Interviewer: What chemical problem does this site on the stress-response A/B barrel domain-containing protein pose for a nanobody?

Designer: Its helices and neighboring strand mix leucines and valines with polar and charged groups. A binder has to cover the greasy parts without stranding polar atoms away from water. Every structure here is computed, and every outcome reflects a predicted interface's score rather than a measurement.

Interviewer: The target sequence is: MSANLSASLRHVVLFAFKDAAGADEIDAIASDFATLKNAIPAVAGFEWGTNVSPEGLNQGFTHCFTLSFRSVEDRDAYLVHPEHQRFVSTLGGLLEKSLVIDYWAQEE

The starting nanobody is: QVQLQESGGGLVQAGGSLRLSCVASGRISSDEIMVWFRQAPGKERKFVAAILGKATDYAESVKGRFTISRDNAKNTVHLQMNSLKPEDTAVYYCHSFSLSSLGQYWGKGTQVTVSS

Folding the sequences together gives this model.
Amino acid sequence: MSANLSASLRHVVLFAFKDAAGADEIDAIASDFATLKNAIPAVAGFEWGTNVSPEGLNQGFTHCFTLSFRSVEDRDAYLVHPEHQRFVSTLGGLLEKSLVIDYWAQEE
Amino acid sequence: QVQLQESGGGLVQAGGSLRLSCVASGRISSDEIMVWFRQAPGKERKFVAAILGKATDYAESVKGRFTISRDNAKNTVHLQMNSLKPEDTAVYYCHSFSLSSLGQYWGKGTQVTVSS
């Protein structure tokens, strides 16, 4: 986890992929998402992973991406950024569902 | 069932201005990102501008000349195009992608032609 304490706004994105989505396509999406941290200056932190929870409570979500921002303005700048819009355009047809939560990280 | 309809295209001399509009029908959230793309003949679609609330961004080639804006009460997005150049000639498309509905919505496009 990034130790960037000044970037306390979290943008958490969960993906569930359609059964028809191939492993190579899914891997390409995850890799492409990871490139945004270098392409978009507003992104202050980025991490991701795949579900390893044994409880069976993931409800089909397999991938979790967590971005950190210093402000709402930076989060919104990320969302309208041309590279983010390019990334979004590649998702069509592969996702079964997504879940997005934005929150201010609690310090304790 | 959600439709995006562009209007405002036409023929204009270089240096002129046009204002494009995109009206959304159906239940598109005002919190979704609205985007303009354009496609010149024989080229791929290219990003022009995007808006979310107060946040906007632009392709480098149009910064300072184009302004995107949104009227949430009318479910309408505008693209004010000033100082038009022949290289701005393209079909302009309004676009929205919603992760909640997993749909991509495209308008039919409106032709902009800039004569020298």

Numbering runs sequentially along each chain, with no antibody scheme. What does Ile51→Pro/Leu102→Tyr do?

Designer: The modelled interface deteriorates sharply, and the binder cannot be placed reliably. Ile51 in CDR2 only grazes target Val80, while Leu102 in CDR3 lies against target Leu95, Glu96 and Lys97. Proline may distort the backbone, or tyrosine may fit poorly.

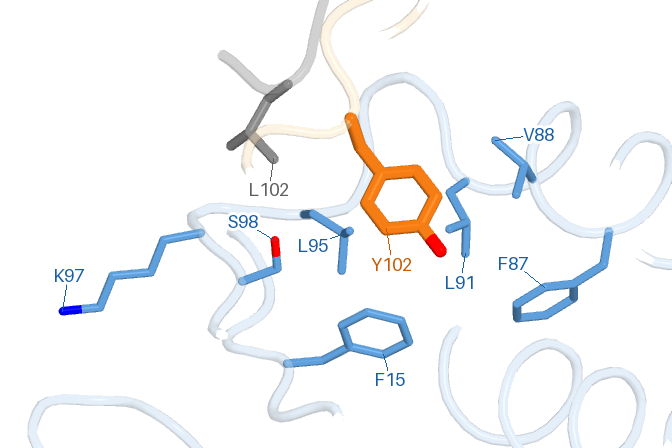
Leu102→Tyr is overlaid on the parent pose, with the old side chain gray, the new one orange, and target residues including Leu95 and Lys97 blue. Each close-up shows one of several predicted models, with close polar atoms joined by dashes; some don't hold up in repeat predictions, and the text doesn't count them.

Interviewer: And Ile33→Leu, in CDR1?

Designer: The modelled interface improves, making this the parent sequence. Isoleucine rests on target Leu79, whereas leucine brushes target Leu79, Val80 and Gln85. Such light contacts do not readily explain the gain.

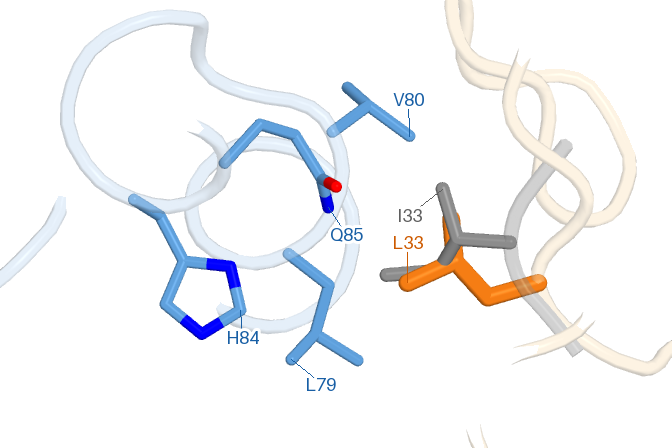
Ile33→Leu is shown beside target Leu79, Val80 and Gln85.

Interviewer: What about Asp57→Ser/Leu99→Met?

Designer: That variant is inferior by the score. Asp57 in CDR2 spans target Val80, His81 and Pro82; serine keeps only Val80, hydrogen bonding to its backbone. Met99 in CDR3 skims target Ser98 and Val100, where the parent's leucine has no stable contact. Either edit could be responsible.

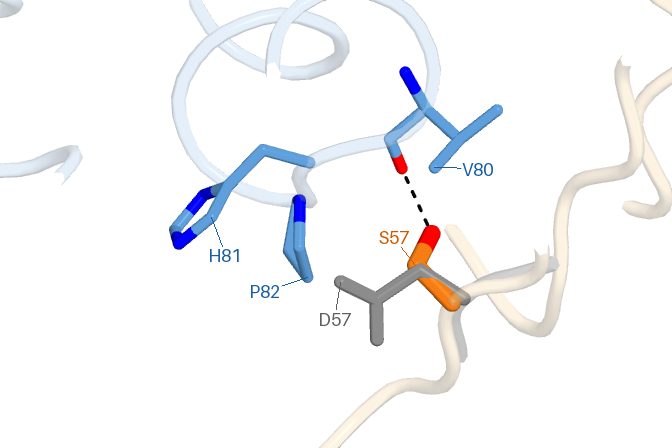
Asp57→Ser appears with target Val80, His81 and Pro82.

Interviewer: How does Asp57→Leu fare?

Designer: The calculation strongly disfavors it, finding no dependable binding arrangement. A branched, greasy side chain may not fit where the smaller, polar aspartate meets target Val80 through Pro82.

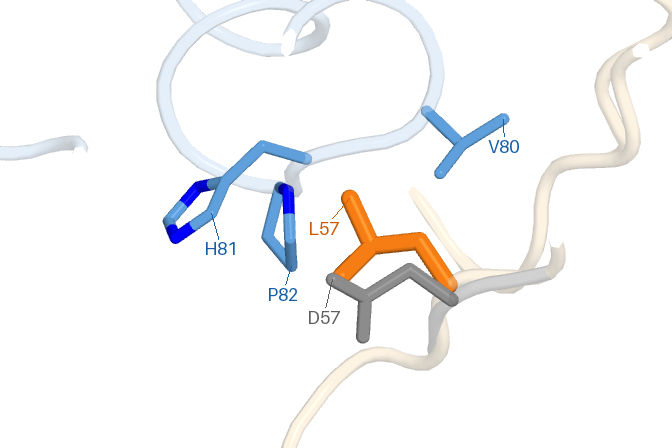
Asp57→Leu is overlaid on the parent pose near target Val80, His81 and Pro82.

Interviewer: And Ala50→Leu, also in CDR2?

Designer: It is far inferior by the score, and its placement is uncertain. Alanine's methyl group already sits against target Val80, so there is probably little room for more.

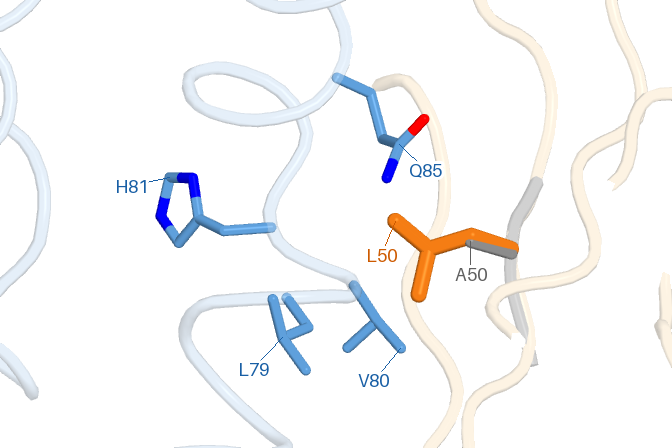
Ala50→Leu is overlaid on the parent pose by target Val80 and Gln85.

Interviewer: What happens with Thr56→Met/Phe97→Trp?

Designer: The calculation favors the pair, and both enter the parent sequence. Position 56 in CDR2 grazes target Val80 either way. In CDR3, tryptophan keeps phenylalanine's contact with target Val88, and framework Phe37 now reaches target Ser89. The broader ring may help, though its effect is not isolated.

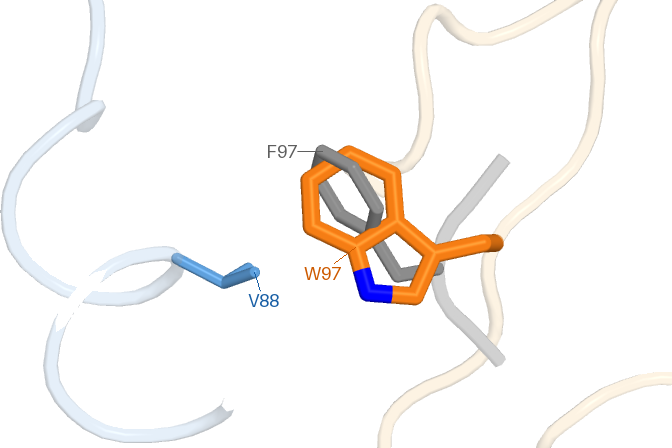
Phe97→Trp is shown with target Val88.

Interviewer: And Leu33→Ala/Leu102→Ile?

Designer: The modelled interface deteriorates. Ala33 retains just a faint touch on target Gln85, and Ile102 keeps target Lys97 but loses Glu96. The reduced coverage may outweigh gains elsewhere, including a hydrogen bond from binder Gln104 to the backbone of target Val88.

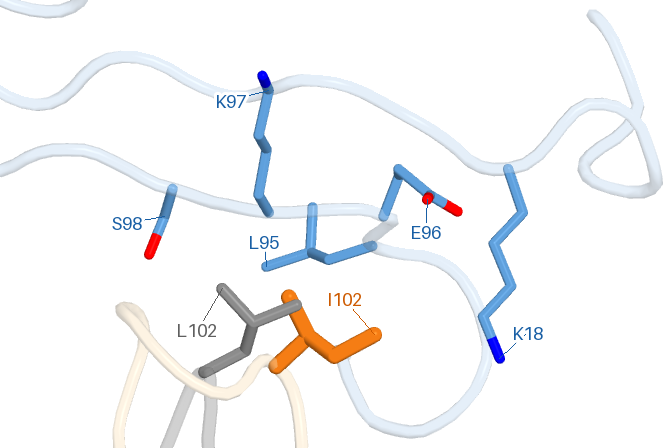
Leu102→Ile appears beside target Leu95, Glu96, Lys97 and Ser98.

Interviewer: What comes of Val35→Ser/Gln104→Tyr?

Designer: This variant is superior by the score and becomes the parent sequence. In CDR1, Ser35 hydrogen bonds to target Gln85, which valine simply leans on. In CDR3, Gln104 has no persistent partner, but tyrosine lies across target Val88, Leu91, Gly92 and Leu95. Binder Phe37 and Ala50 also gain contact with target Gln85. Both edits make chemical sense, pairing a hydroxyl with a polar residue and a ring with a hydrophobic patch.

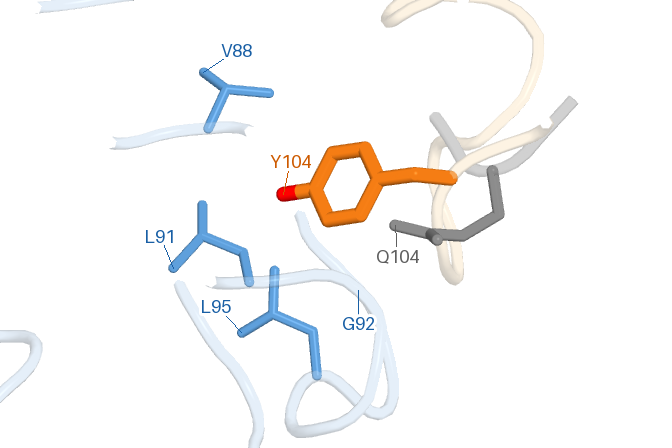
Gln104→Tyr is shown with target Val88, Leu91, Gly92 and Leu95.

Interviewer: How about Leu52→Val, in CDR2?

Designer: The score is essentially unchanged, so the parent sequence stays. Valine preserves leucine's contacts with target Asp76 and Leu79 and adds Val80, without evident benefit.

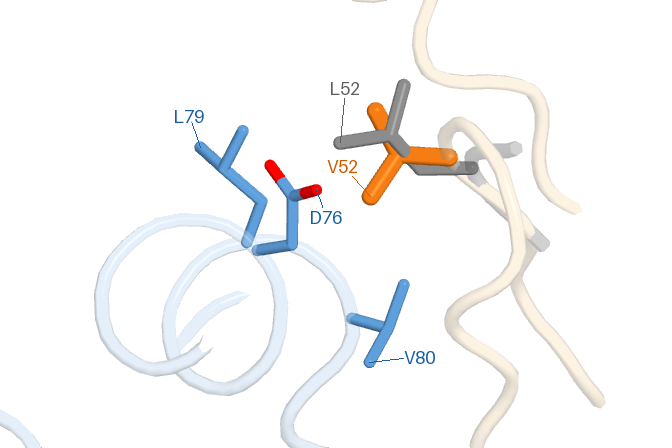
Leu52→Val appears with target Asp76, Leu79 and Val80.

Interviewer: And next door, Gly53→Leu?

Designer: The modelled interface deteriorates greatly. Glycine makes no lasting target contact, and leucine merely brushes target Asp76, so contacts explain little. The loop may need a backbone shape that glycine adopts more easily.

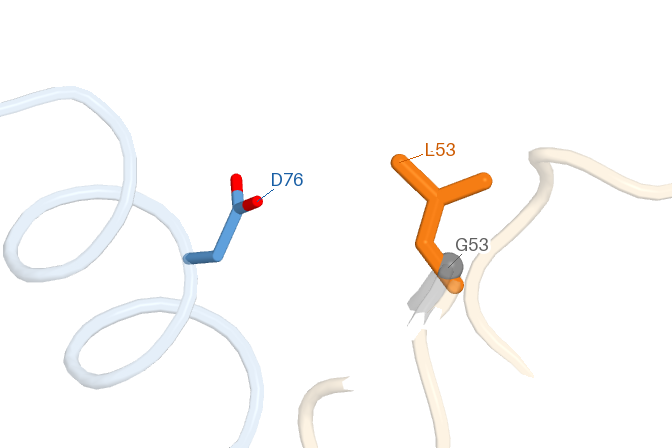
Gly53→Leu is shown near target Asp76.

Interviewer: What about the combination Gly53→Leu/Gly103→Thr?

Designer: It is strongly disfavored by the calculation, with no trustworthy placement. Neither glycine consistently touches the target. Leu53 is costly by itself, so this says little about Thr103 in CDR3.

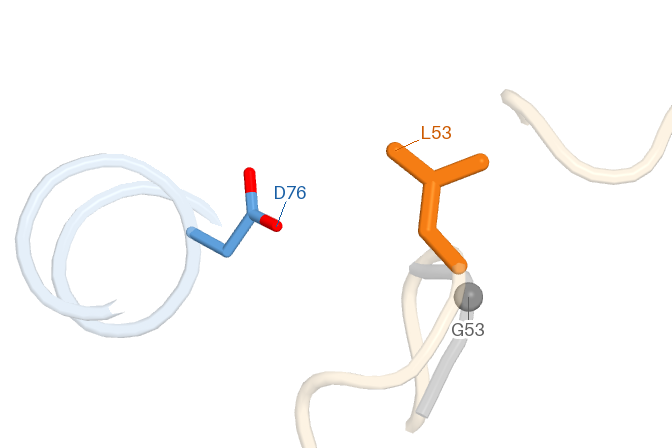
Gly53→Leu from the paired variant is drawn with target Asp76.

Interviewer: And Leu33→Ile/Tyr58→Arg?

Designer: By the score, it is inferior. Both leucine and isoleucine now rest on target Leu79, and position 58 in CDR2 hardly reaches target Pro82 with either residue. Contacts offer no explanation, though the result agrees with the earlier preference for Leu33.

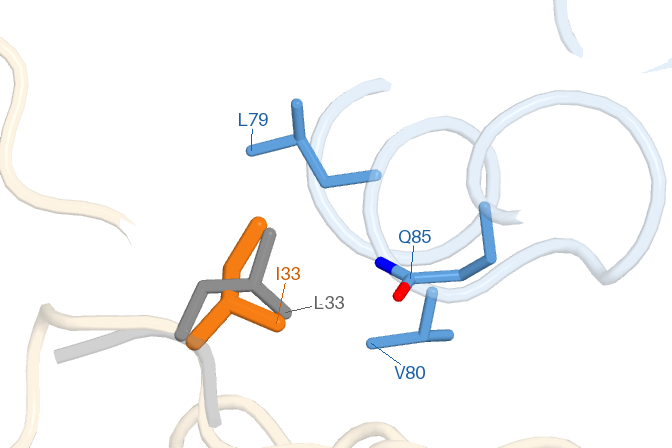
Leu33→Ile appears beside target Leu79, Val80 and Gln85.

Interviewer: What does Ser35→Val/Ser101→Thr do?

Designer: The modelled interface deteriorates. In CDR3, Thr101 makes a backbone hydrogen bond to target Ser98, which serine only skims. However, Val35 gives up the hydrogen bond to target Gln85, while binder Leu33 and Ala50 lose their packing against target Leu79 and Gln85, respectively. Those losses plausibly dominate.

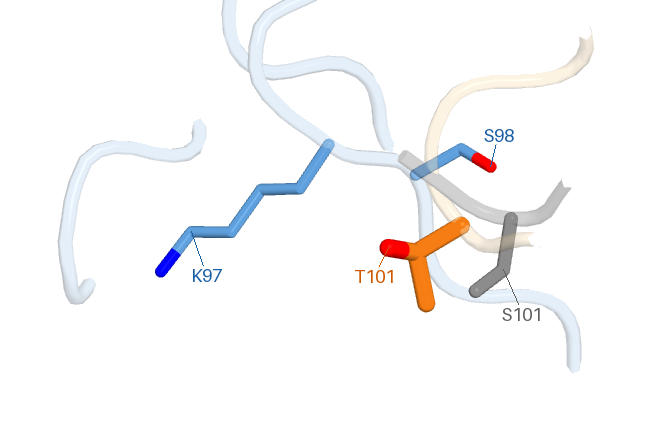
Ser101→Thr is shown with target Lys97 and Ser98.

Interviewer: How does Asp57→Leu fare in the current parent sequence?

Designer: Again it is far inferior by the score. Aspartate still lies along target Val80, His81 and Pro82, and leucine leaves the complex poorly defined. The edits adopted since do not rescue it.

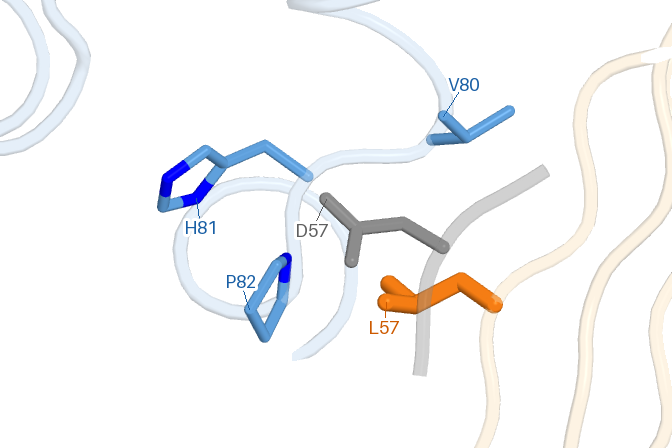
Asp57→Leu is drawn beside target Val80, His81 and Pro82.

Interviewer: And Ser29→Phe/Leu52→Val?

Designer: The calculation has no clear preference, and the parent sequence stands. Position 29 in CDR1 finds no regular target partner either way. Val52 again adds target Val80, while binder Asp57 loses contact with target His81.

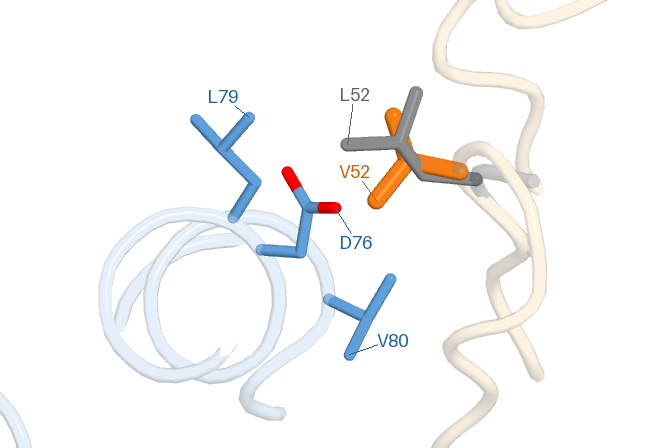
Leu52→Val is shown against target Asp76, Leu79 and Val80.

Interviewer: What about Leu52→Val/Asp57→Gly?

Designer: It is about level by the score and is not carried forward. Val52 behaves as before, while Gly57 retains only a light touch on target Val80. Since Val52 alone is neutral, aspartate's contacts appear dispensable here. That suggests the trouble with Leu57 lies in leucine's bulk or shape more than in the missing charge.

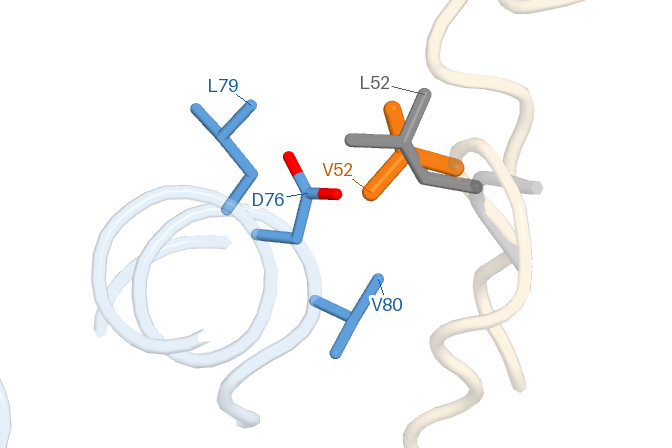
Leu52→Val from this pair appears with target Asp76, Leu79 and Val80.

Interviewer: And Leu52→Ile/His95→Phe?

Designer: The modelled interface holds steady, leaving the parent sequence in place. Isoleucine adds target Val80, as valine does. Phe95 in CDR3 settles against target Val88, which histidine scarcely reaches. Extra hydrophobic contact does not automatically bring a gain.

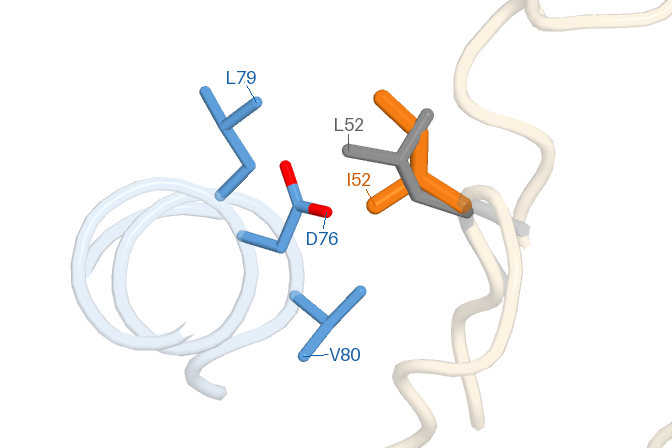
Leu52→Ile is shown with target Asp76, Leu79 and Val80.

Interviewer: What happens with Leu33→Arg/Ser35→Pro?

Designer: The calculation heavily disfavors it. Arg33 still meets target Leu79, but brings charge to a greasy neighbor. Pro35 contacts target Gln85 without serine's hydrogen bond and may disturb the binder's backbone. Binder Asp57 also loses target His81. Either edit, or both, could account for the drop.

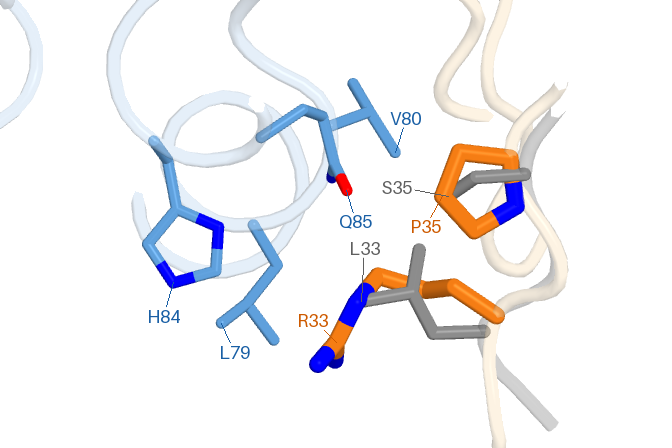
Leu33→Arg/Ser35→Pro appears with target Leu79, Val80, His84 and Gln85.

Interviewer: Which design is best overall?

Designer: The one carrying Ile33→Leu/Val35→Ser/Thr56→Met/Phe97→Trp/Gln104→Tyr. It is far superior to the start by the score, and its interface is predicted with confidence.

Its sequence is: QVQLQESGGGLVQAGGSLRLSCVASGRISSDELMSWFRQAPGKERKFVAAILGKAMDYAESVKGRFTISRDNAKNTVHLQMNSLKPEDTAVYYCHSWSLSSLGYYWGKGTQVTVSS

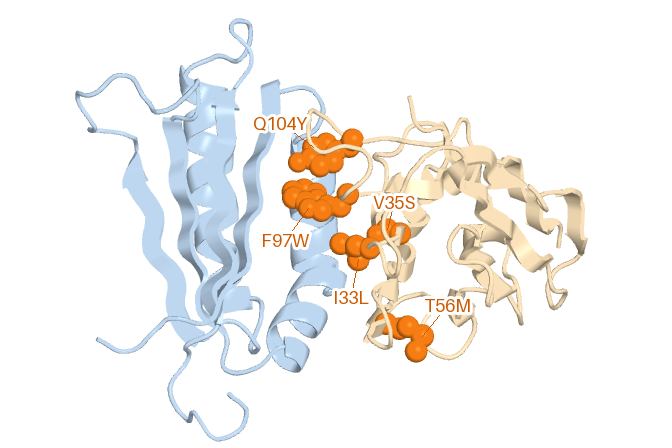
The whole complex has the target in pale blue and the binder in pale orange, with side chains that differ from the start as orange spheres.

Interviewer: So what does this target want from a binder?

Designer: The predictions favor aromatic cover over target Val88 and Leu91, supplied by binder Trp97 and Tyr104, with the tyrosine extending to target Gly92 and Leu95. They also favor a small hydrogen-bonding residue, Ser35, facing target Gln85. Each of these arrives with another edit, so individual credit is an inference. Framework Phe37, Phe47 and Trp106 add contacts across target Pro82, Gln85 and Ser89.

Around target Leu79 and Val80, the predictions favor leucine at binder position 33 and a small alanine at 50. Position 52 accepts leucine, valine or isoleucine, and 57 accepts aspartate or, alongside Val52, glycine. They argue against leucine at 50, 53 or 57 and, less certainly because those edits come in pairs, against proline at 35 or 51 and alanine or arginine at 33.